The target is a DUF1857 domain-containing protein from Pseudomonadota.

Target sequence: MRFEHLVEVNDPLNPLMEALTLNQIWQGLVLRVLEPTEFVEGLDEGIITAQGDGWVERELRFGKACIQDRVTLEPHSRVTYTTAATGEHAGGSLTMTIETNEANAAFIRFVYDTTLPSADETGDTRYAEIVKSAYREADIDTVRRIREFAATGRLG

Starting minibinder: MKPRSEMTIYENLLVLLDKAKTEEQKRKLIEILRKYADSLLYLGDGSKTGQYVMDLIVDEFDEYLAKQ

Folding the sequences together gives this model.
């Protein structure tokens, strides 16, 4: 199943919302890569197992389960999480892209490419709606956490 | 029909959807799935790790339903 969500970060029409800078939004996305337990409720531990220029490899622990991923970082623009294929199926990916416009609005576009079957493949729209709803709520939580870290001075 | 350990992630989620009878129960299911959404992204069908995460989701929802 491939799908996406656009989540607002800065709304220039909302005076109750302090605008985050591009650097703050970016540092929030970097923090999610390096300290994933601060963002992902079900995750018990995240360890950086290797790194280089513009990439890291991680080990993520969910209870007794461990998975490996590879993350690429394009500064101030995009973070891509890729799960290695294990066995017969391709791994999944999640891309988070910062989008801004001339009105000082800012968004993060979350693009999912998963091995989960789509509504077209199953004929079941209830399944697709529930799955997308869960991921959309996780994406909203990610933006909320970035804003919380910015408010406490953790992002610069 | 199938043992849960032989079911795909899709098949497991269908069983959970059938258990969620009210709007409140569907909302709770979404809340639980949100909590594990990133882990499901990293996992494919037929993996031991995917089945373990799916079992955590099922157990949490079943526990919620048992307290209704």
């Amino acid at each position: 199943m491939r799908f996406e969500h656009l989540v607002e970060v800065n709304d220039p029409l909302n005076p109750l919302m302090e605008a985050l800078t591009l650097n703050q939004i970016w540092q929030g996305l970097v923090l999610r890569v390096l300290e994933p337990t601060e963002f992902v409720e079900g995750l018990d531990e995240g360890i950086i197992t290797a790194q280089g220029d513009g990439w890291v490899e991680r080990e993520l622990r969910f209870g007794k389960a461990c998975i490996q991923d590879r993350v690429t970082l394009e500064p101030h623009s995009r973070v891509t999480y890729t799960t290695a294929a294990t066995g017969e199926h391709a791994g999944g990916s999640l891309t988070m892209t910062i989008e801004t416009n001339e009105a000082n609005a800012a968004f993060i576009r979350f693009v999912y490419d998963t091995t989960l079957p789509s509504a077209d493949e199953t004929g079941d729209t209830r399944y697709a709606e529930i799955v997308k709803s869960a991921y959309r709520e996780a994406d909203i939580d990610t933006v909320r956490r970035i804003r919380e870290f910015a408010a406490t001075g953790r992002l610069g | 029909m199938k043992p849960r350990s032989e079911m795909t992630i899709y098949e497991n989620l269908l069983v959970l959807l059938d258990k969620a009878k009210t709007e409140e129960q569907k909302r709770k299911l979404i809340e639980i799935l949100r909590k594990y959404a990133d882990s499901l992204l990293y996992l494919g069908d037929g993996s031991k790790t995917g089945q373990y995460v799916m079992d955590l989701i099922v157990d949490e929802f079943d526990e919620y339903l048992a307290k209704q």

All structures and binding outcomes here are computed predictions, not measurements.

Given Y10M+L13I, the variant is expected to bind better than the starting design. In the binder's first helix, M10 keeps tyrosine's contacts with target P117 and Y127 while trading T122 for D120, and I13 rests on target Y127 as leucine did. Either mutation could be responsible. Both carry forward into the parent, the best design so far, which changes only when a variant beats it.

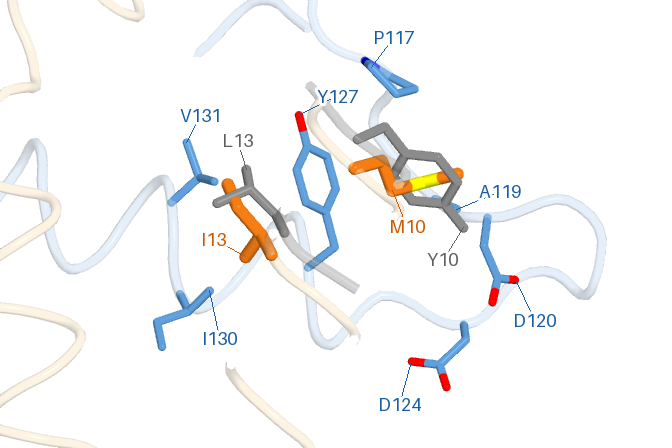
Y10M+L13I near target P117, D120 and Y127, with old side chains gray, new ones orange and target residues blue. Each close-up shows one of several predicted models, with close polar atoms joined by dashes; the text follows the consensus of the predictions, so the two can differ.

As far as predicted binding goes, R34K+Y42F is neutral. In the second helix, lysine keeps arginine's salt bridge to target D141 but loses the one to E41. F42 leaves target I67 and D69 while retaining the backbone hydrogen bonds to A90 and G91, which need no tyrosine hydroxyl.

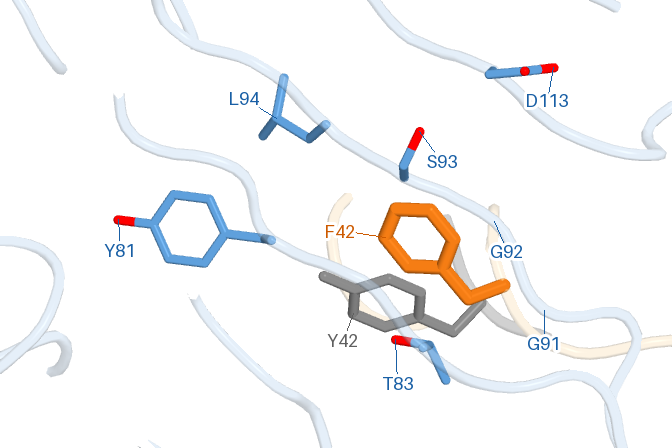
Y42F beside target T83, G91, G92 and S93.

The L17T+G44M variant is a weaker predicted binder than the parent. M44, in a binder loop, gains packing against target E88, H89 and A90, but the small, polar T17 hardly reaches target R126 and I130. Losing leucine's coverage there may outweigh the new loop contacts.

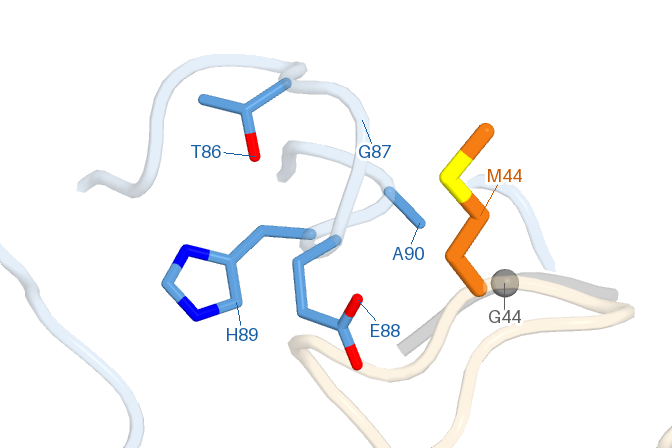
G44M beside target E88, H89 and A90.

In terms of modelled binding, L17F+K35R is a step backward. F17 touches target I130 but no longer R126, while R35 keeps the backbone hydrogen bond to target G42. Binder L29 and L33 both lose contact with target I130, so the bulky ring may be disturbing its neighbors.

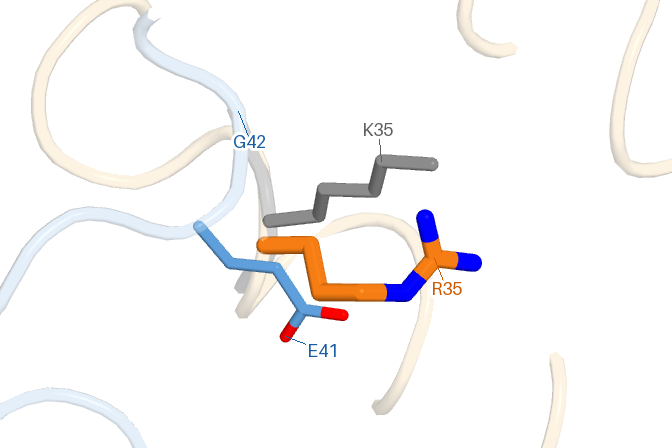
K35R next to target E41 and G42.

With M10Y+A37M, the variant is expected to fall short of the parent. Y10 recovers its original contacts, and M37 adds target A134 while staying on Y135. However, binder L14 loses target Y127, and binder L29 and L33 lose I130, hinting that the larger side chains loosen the fit along this target helix.

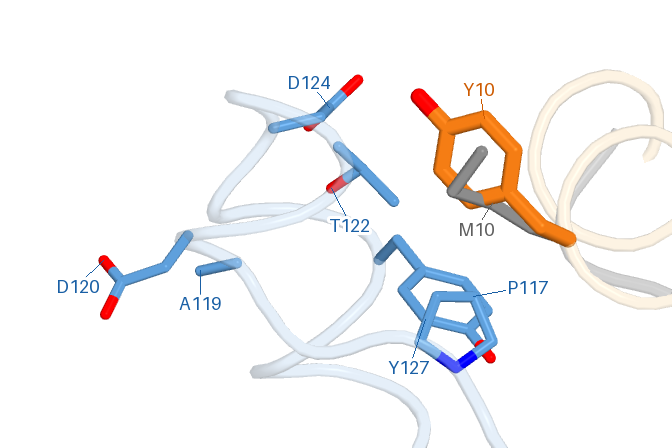
M10Y among target P117, T122 and Y127.

For predicted binding, Y36V+Y42K is strongly detrimental. V36 gives up tyrosine's glancing contacts with target G42 and F62, and the binder shifts position. K42 now lies against target V40 and F62, without the backbone hydrogen bonds to A90 and G91. The shift plausibly explains the loss, though neither mutation can be singled out.

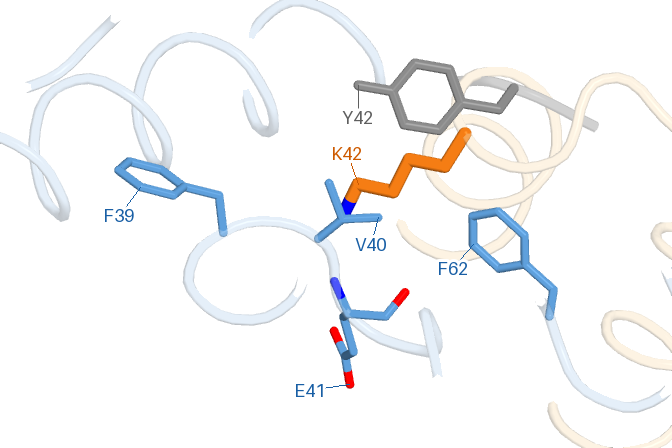
Y42K near target V40 and F62, with the old binder overlaid on the new pose.

The I9Y+D18M variant is predicted to bind more weakly than the parent. Binder position 9 meets target L116 with either side chain. Neutral M18, though, cannot replace aspartate's salt bridge to target R126 and finds no lasting contact, making that charge pair the likelier cause.

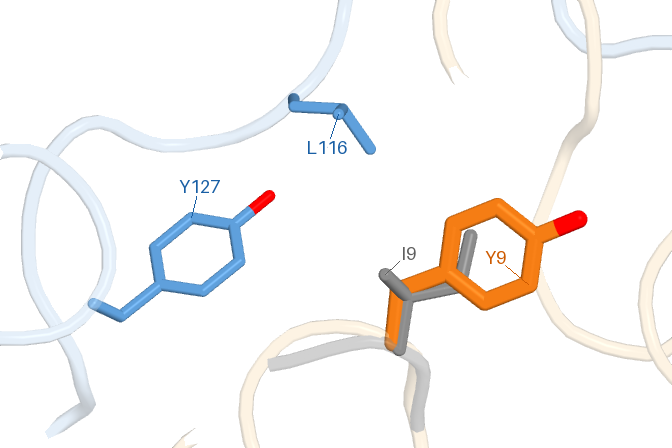
I9Y beside target L116 and Y127.

In computed binding, Y42R is neither a gain nor a loss. Arginine preserves much of tyrosine's packing and adds a salt bridge to target D69 and a hydrogen bond to T83. It also brings positive charge close to target R58, which may cancel the benefit.

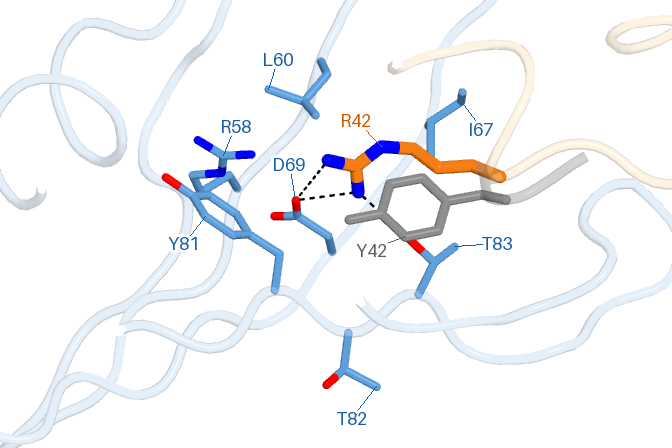
Y42R among target R58, I67, D69 and T83.

Given Y42T+Y52K, the variant is expected to match the parent. T42 still touches target I67 and T83 but loses the backbone bonds to A90 and G91. In the third helix, K52 stays against target K64 and A65 without tyrosine's hydrogen bond. Neither ring seems essential, although new contacts, such as binder L40 with target Y135, may compensate.

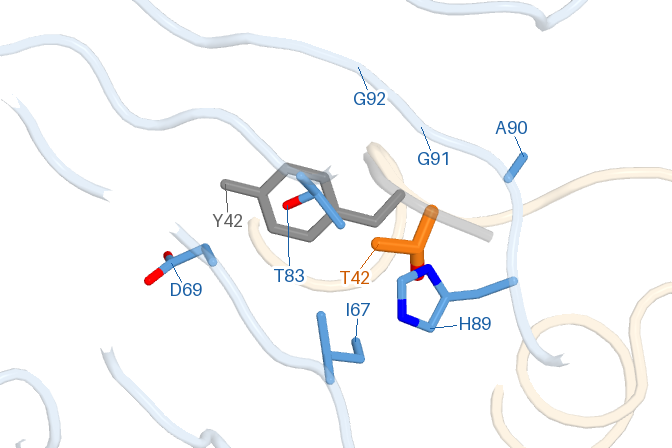
Y42T near target I67, T83 and A90.

Where predicted binding is concerned, I13S is very harmful. Serine still contacts target Y127, but its small polar side chain probably covers the ring much less well than isoleucine does. Farther away, binder K48 and T49 lose backbone hydrogen bonds to target E88. As a lone mutation, this marks position 13 as sensitive.

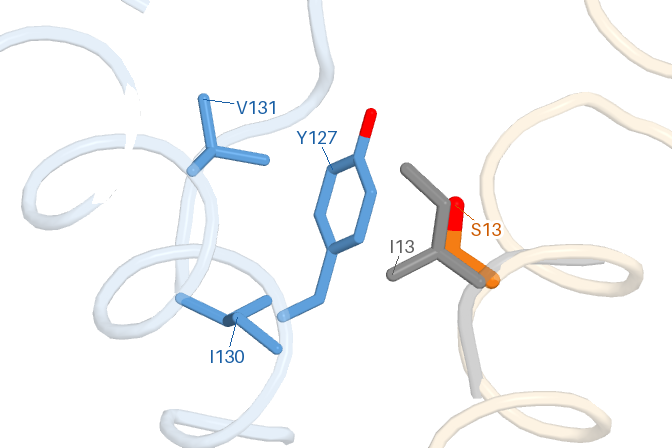
I13S beside target Y127, I130 and V131.

The L33R+L41P variant is a far weaker predicted binder, with no reliable placement on the target from which to read contacts. In the parent, L33 meets target I130, and L41 meets target S93, T114 and Y135. A charge at a hydrophobic contact and a helix-breaking proline could each disrupt the second helix.

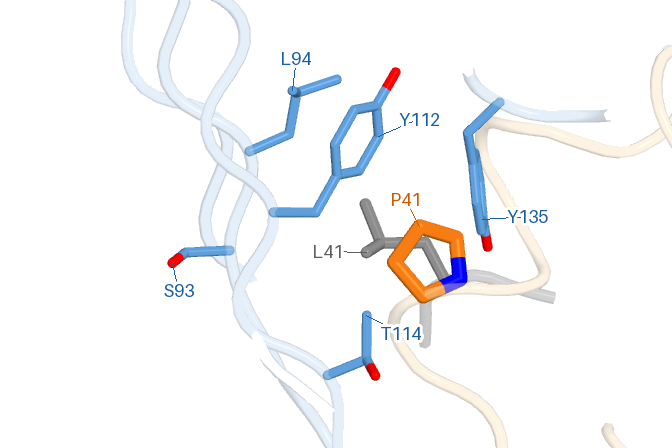
L41P with target S93, T114 and Y135.

In terms of predicted binding, A37M+L41Q loses ground. M37 reaches target A134 and A138, while Q41 trades target S93 and T114 for Y112. Both keep their backbone hydrogen bonds to target Y135, which points toward the side chains: methionine may be too large, glutamine too polar, or both.

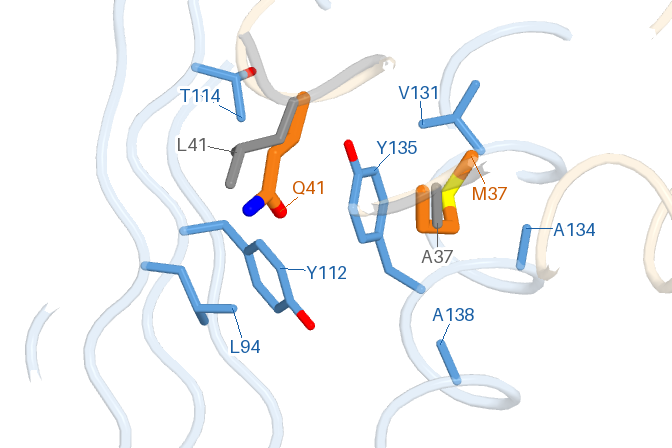
A37M+L41Q near target Y112, A134, Y135 and A138.

With Y42F+Y52I, binding is expected to equal the parent's. F42 retains the backbone bonds to target A90 and G91. I52 keeps packing against target K64 and A65 but drops G63 and the hydrogen bond to K64, again suggesting that these two binder positions are tolerant.

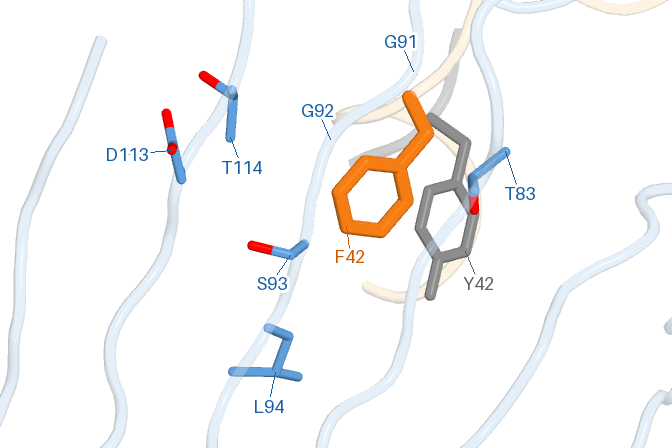
Y42F against target T83, G92 and S93.

As far as modelled binding goes, M10S+Y52K makes little difference. S10 loses target P117 and D120 but keeps Y127, and K52 remains on target K64 and A65. Methionine's extra reach appears dispensable here, perhaps helped by binder L14 picking up target D124.

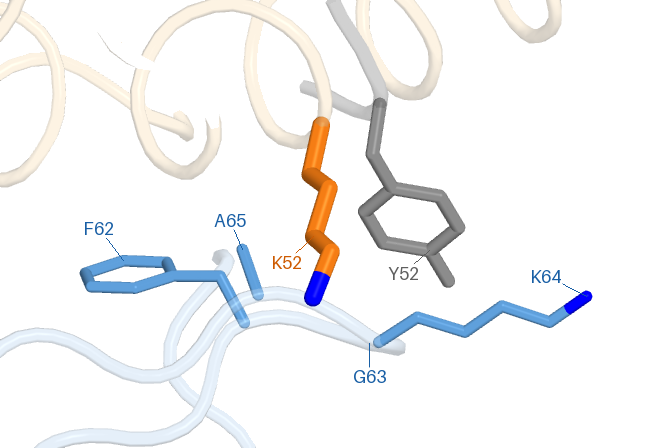
Y52K beside target G63, K64 and A65.

The T49N variant is a stronger predicted binder and becomes the parent. In the third helix, threonine's side chain hydrogen-bonds to target E88. Asparagine instead bonds to the backbone of target C66, while keeping the A65 contact and its own backbone bond to E88. Its longer amide seems suited to linking this target strand and loop.

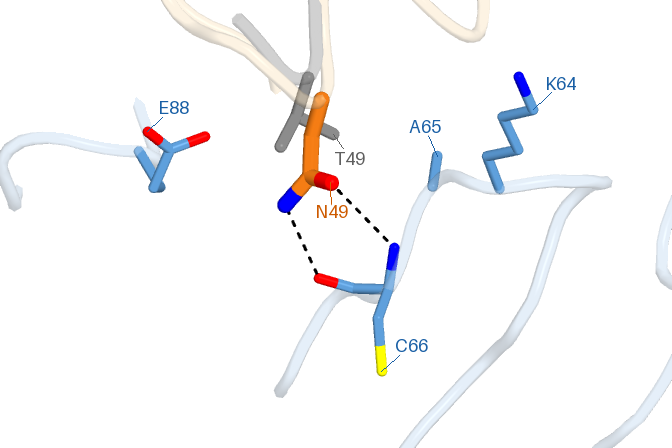
T49N among target A65, C66 and E88.

In computed binding, K35E is a step down from the new parent. The backbone hydrogen bond to target G42 survives, but a negative side chain now replaces a positive one beside target E41. Repulsion between the two glutamates is the simplest explanation.

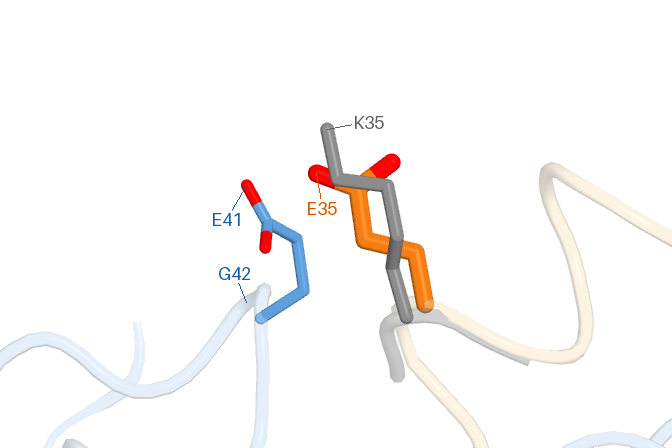
K35E next to target E41 and G42.

Given L29V+R34I, the variant is expected to bind less well than the parent. The shorter V29 loses its hold on target I130. I34 still lies against target E137 and A138 but cannot form arginine's salt bridges to E41 and D141. Since the earlier lysine variant keeps one bridge and holds level, positive charge may matter here.

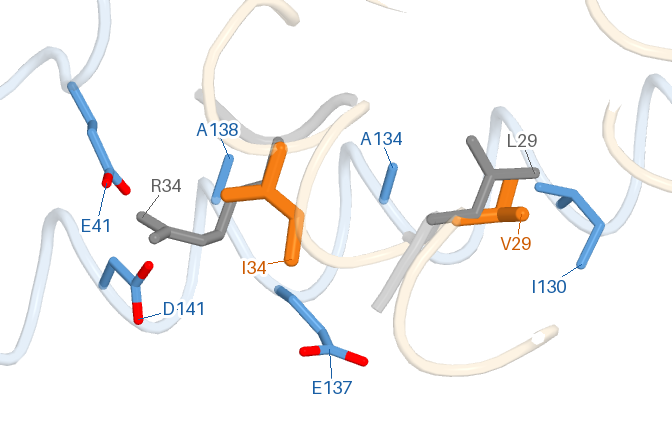
L29V+R34I with target E41, I130, E137 and D141.

For predicted binding, L56A is neutral. This third-helix leucine only grazes target F62 and G63, and alanine makes no persistent contact, so there is probably little to lose.

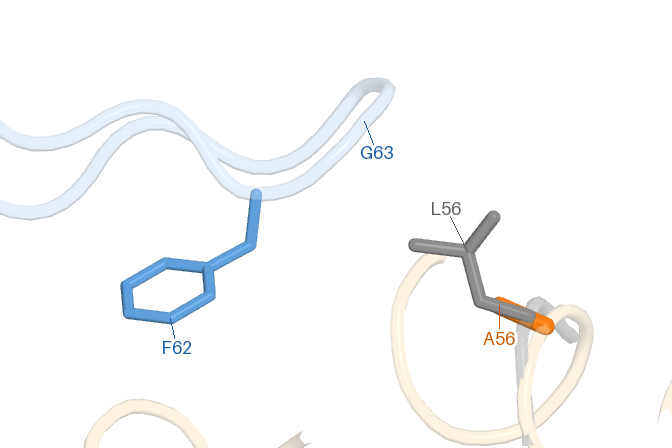
L56A near target F62 and G63.

The G44K+S47K variant is predicted to bind more strongly than the parent, and both loop mutations are kept. Where glycine only brushes the target, K44 lies along target E88, H89 and A90 and hydrogen-bonds to the T86 backbone. K47 adds target G87 to serine's E88 contact. Long, positive side chains plausibly suit a loop carrying a glutamate, though neither forms a salt bridge.

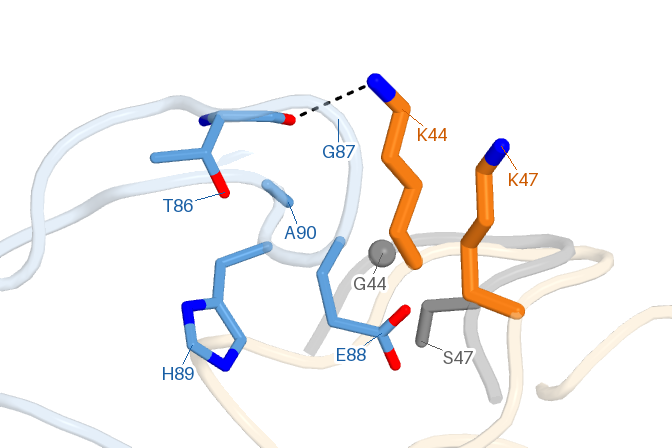
G44K+S47K along target T86, G87, E88, H89 and A90.

The best design overall combines Y10M+L13I+G44K+S47K+T49N. It has a confidently modelled interface and is predicted to bind far better than the start.

Final sequence: MKPRSEMTIMENILVLLDKAKTEEQKRKLIEILRKYADSLLYLKDGKKNGQYVMDLIVDEFDEYLAKQ

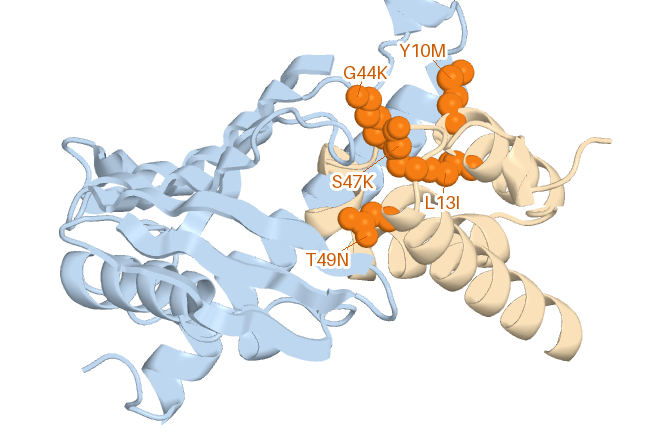
The final complex, with the target pale blue, the binder pale orange and side chains that differ from the start as orange spheres.

The predictions favor a binder that covers target Y127, I130 and Y135 with well-fitted hydrophobic side chains. Isoleucine at binder position 13 has the most direct support. Paired mutations also argue for leucines at 17, 29, 33 and 41 and a small alanine at 37.

Around that patch, they favor complementary charges: binder D18 facing target R126, a positive residue at binder position 34 facing target D141, and binder K35 beside target E41. The target loop around E88 is best served by lysines at binder positions 44 and 47, with asparagine at 49 reaching the target's C66 backbone.

Binder positions 10, 42, 52 and 56 allow some variety, although Y36V+Y42K displaces the binder. The changes to avoid, by these predictions, are polar residues in the hydrophobic patch, extra bulk at 17 or 37, proline in the second helix, removal of the charge pairs, and a negative side chain beside target E41.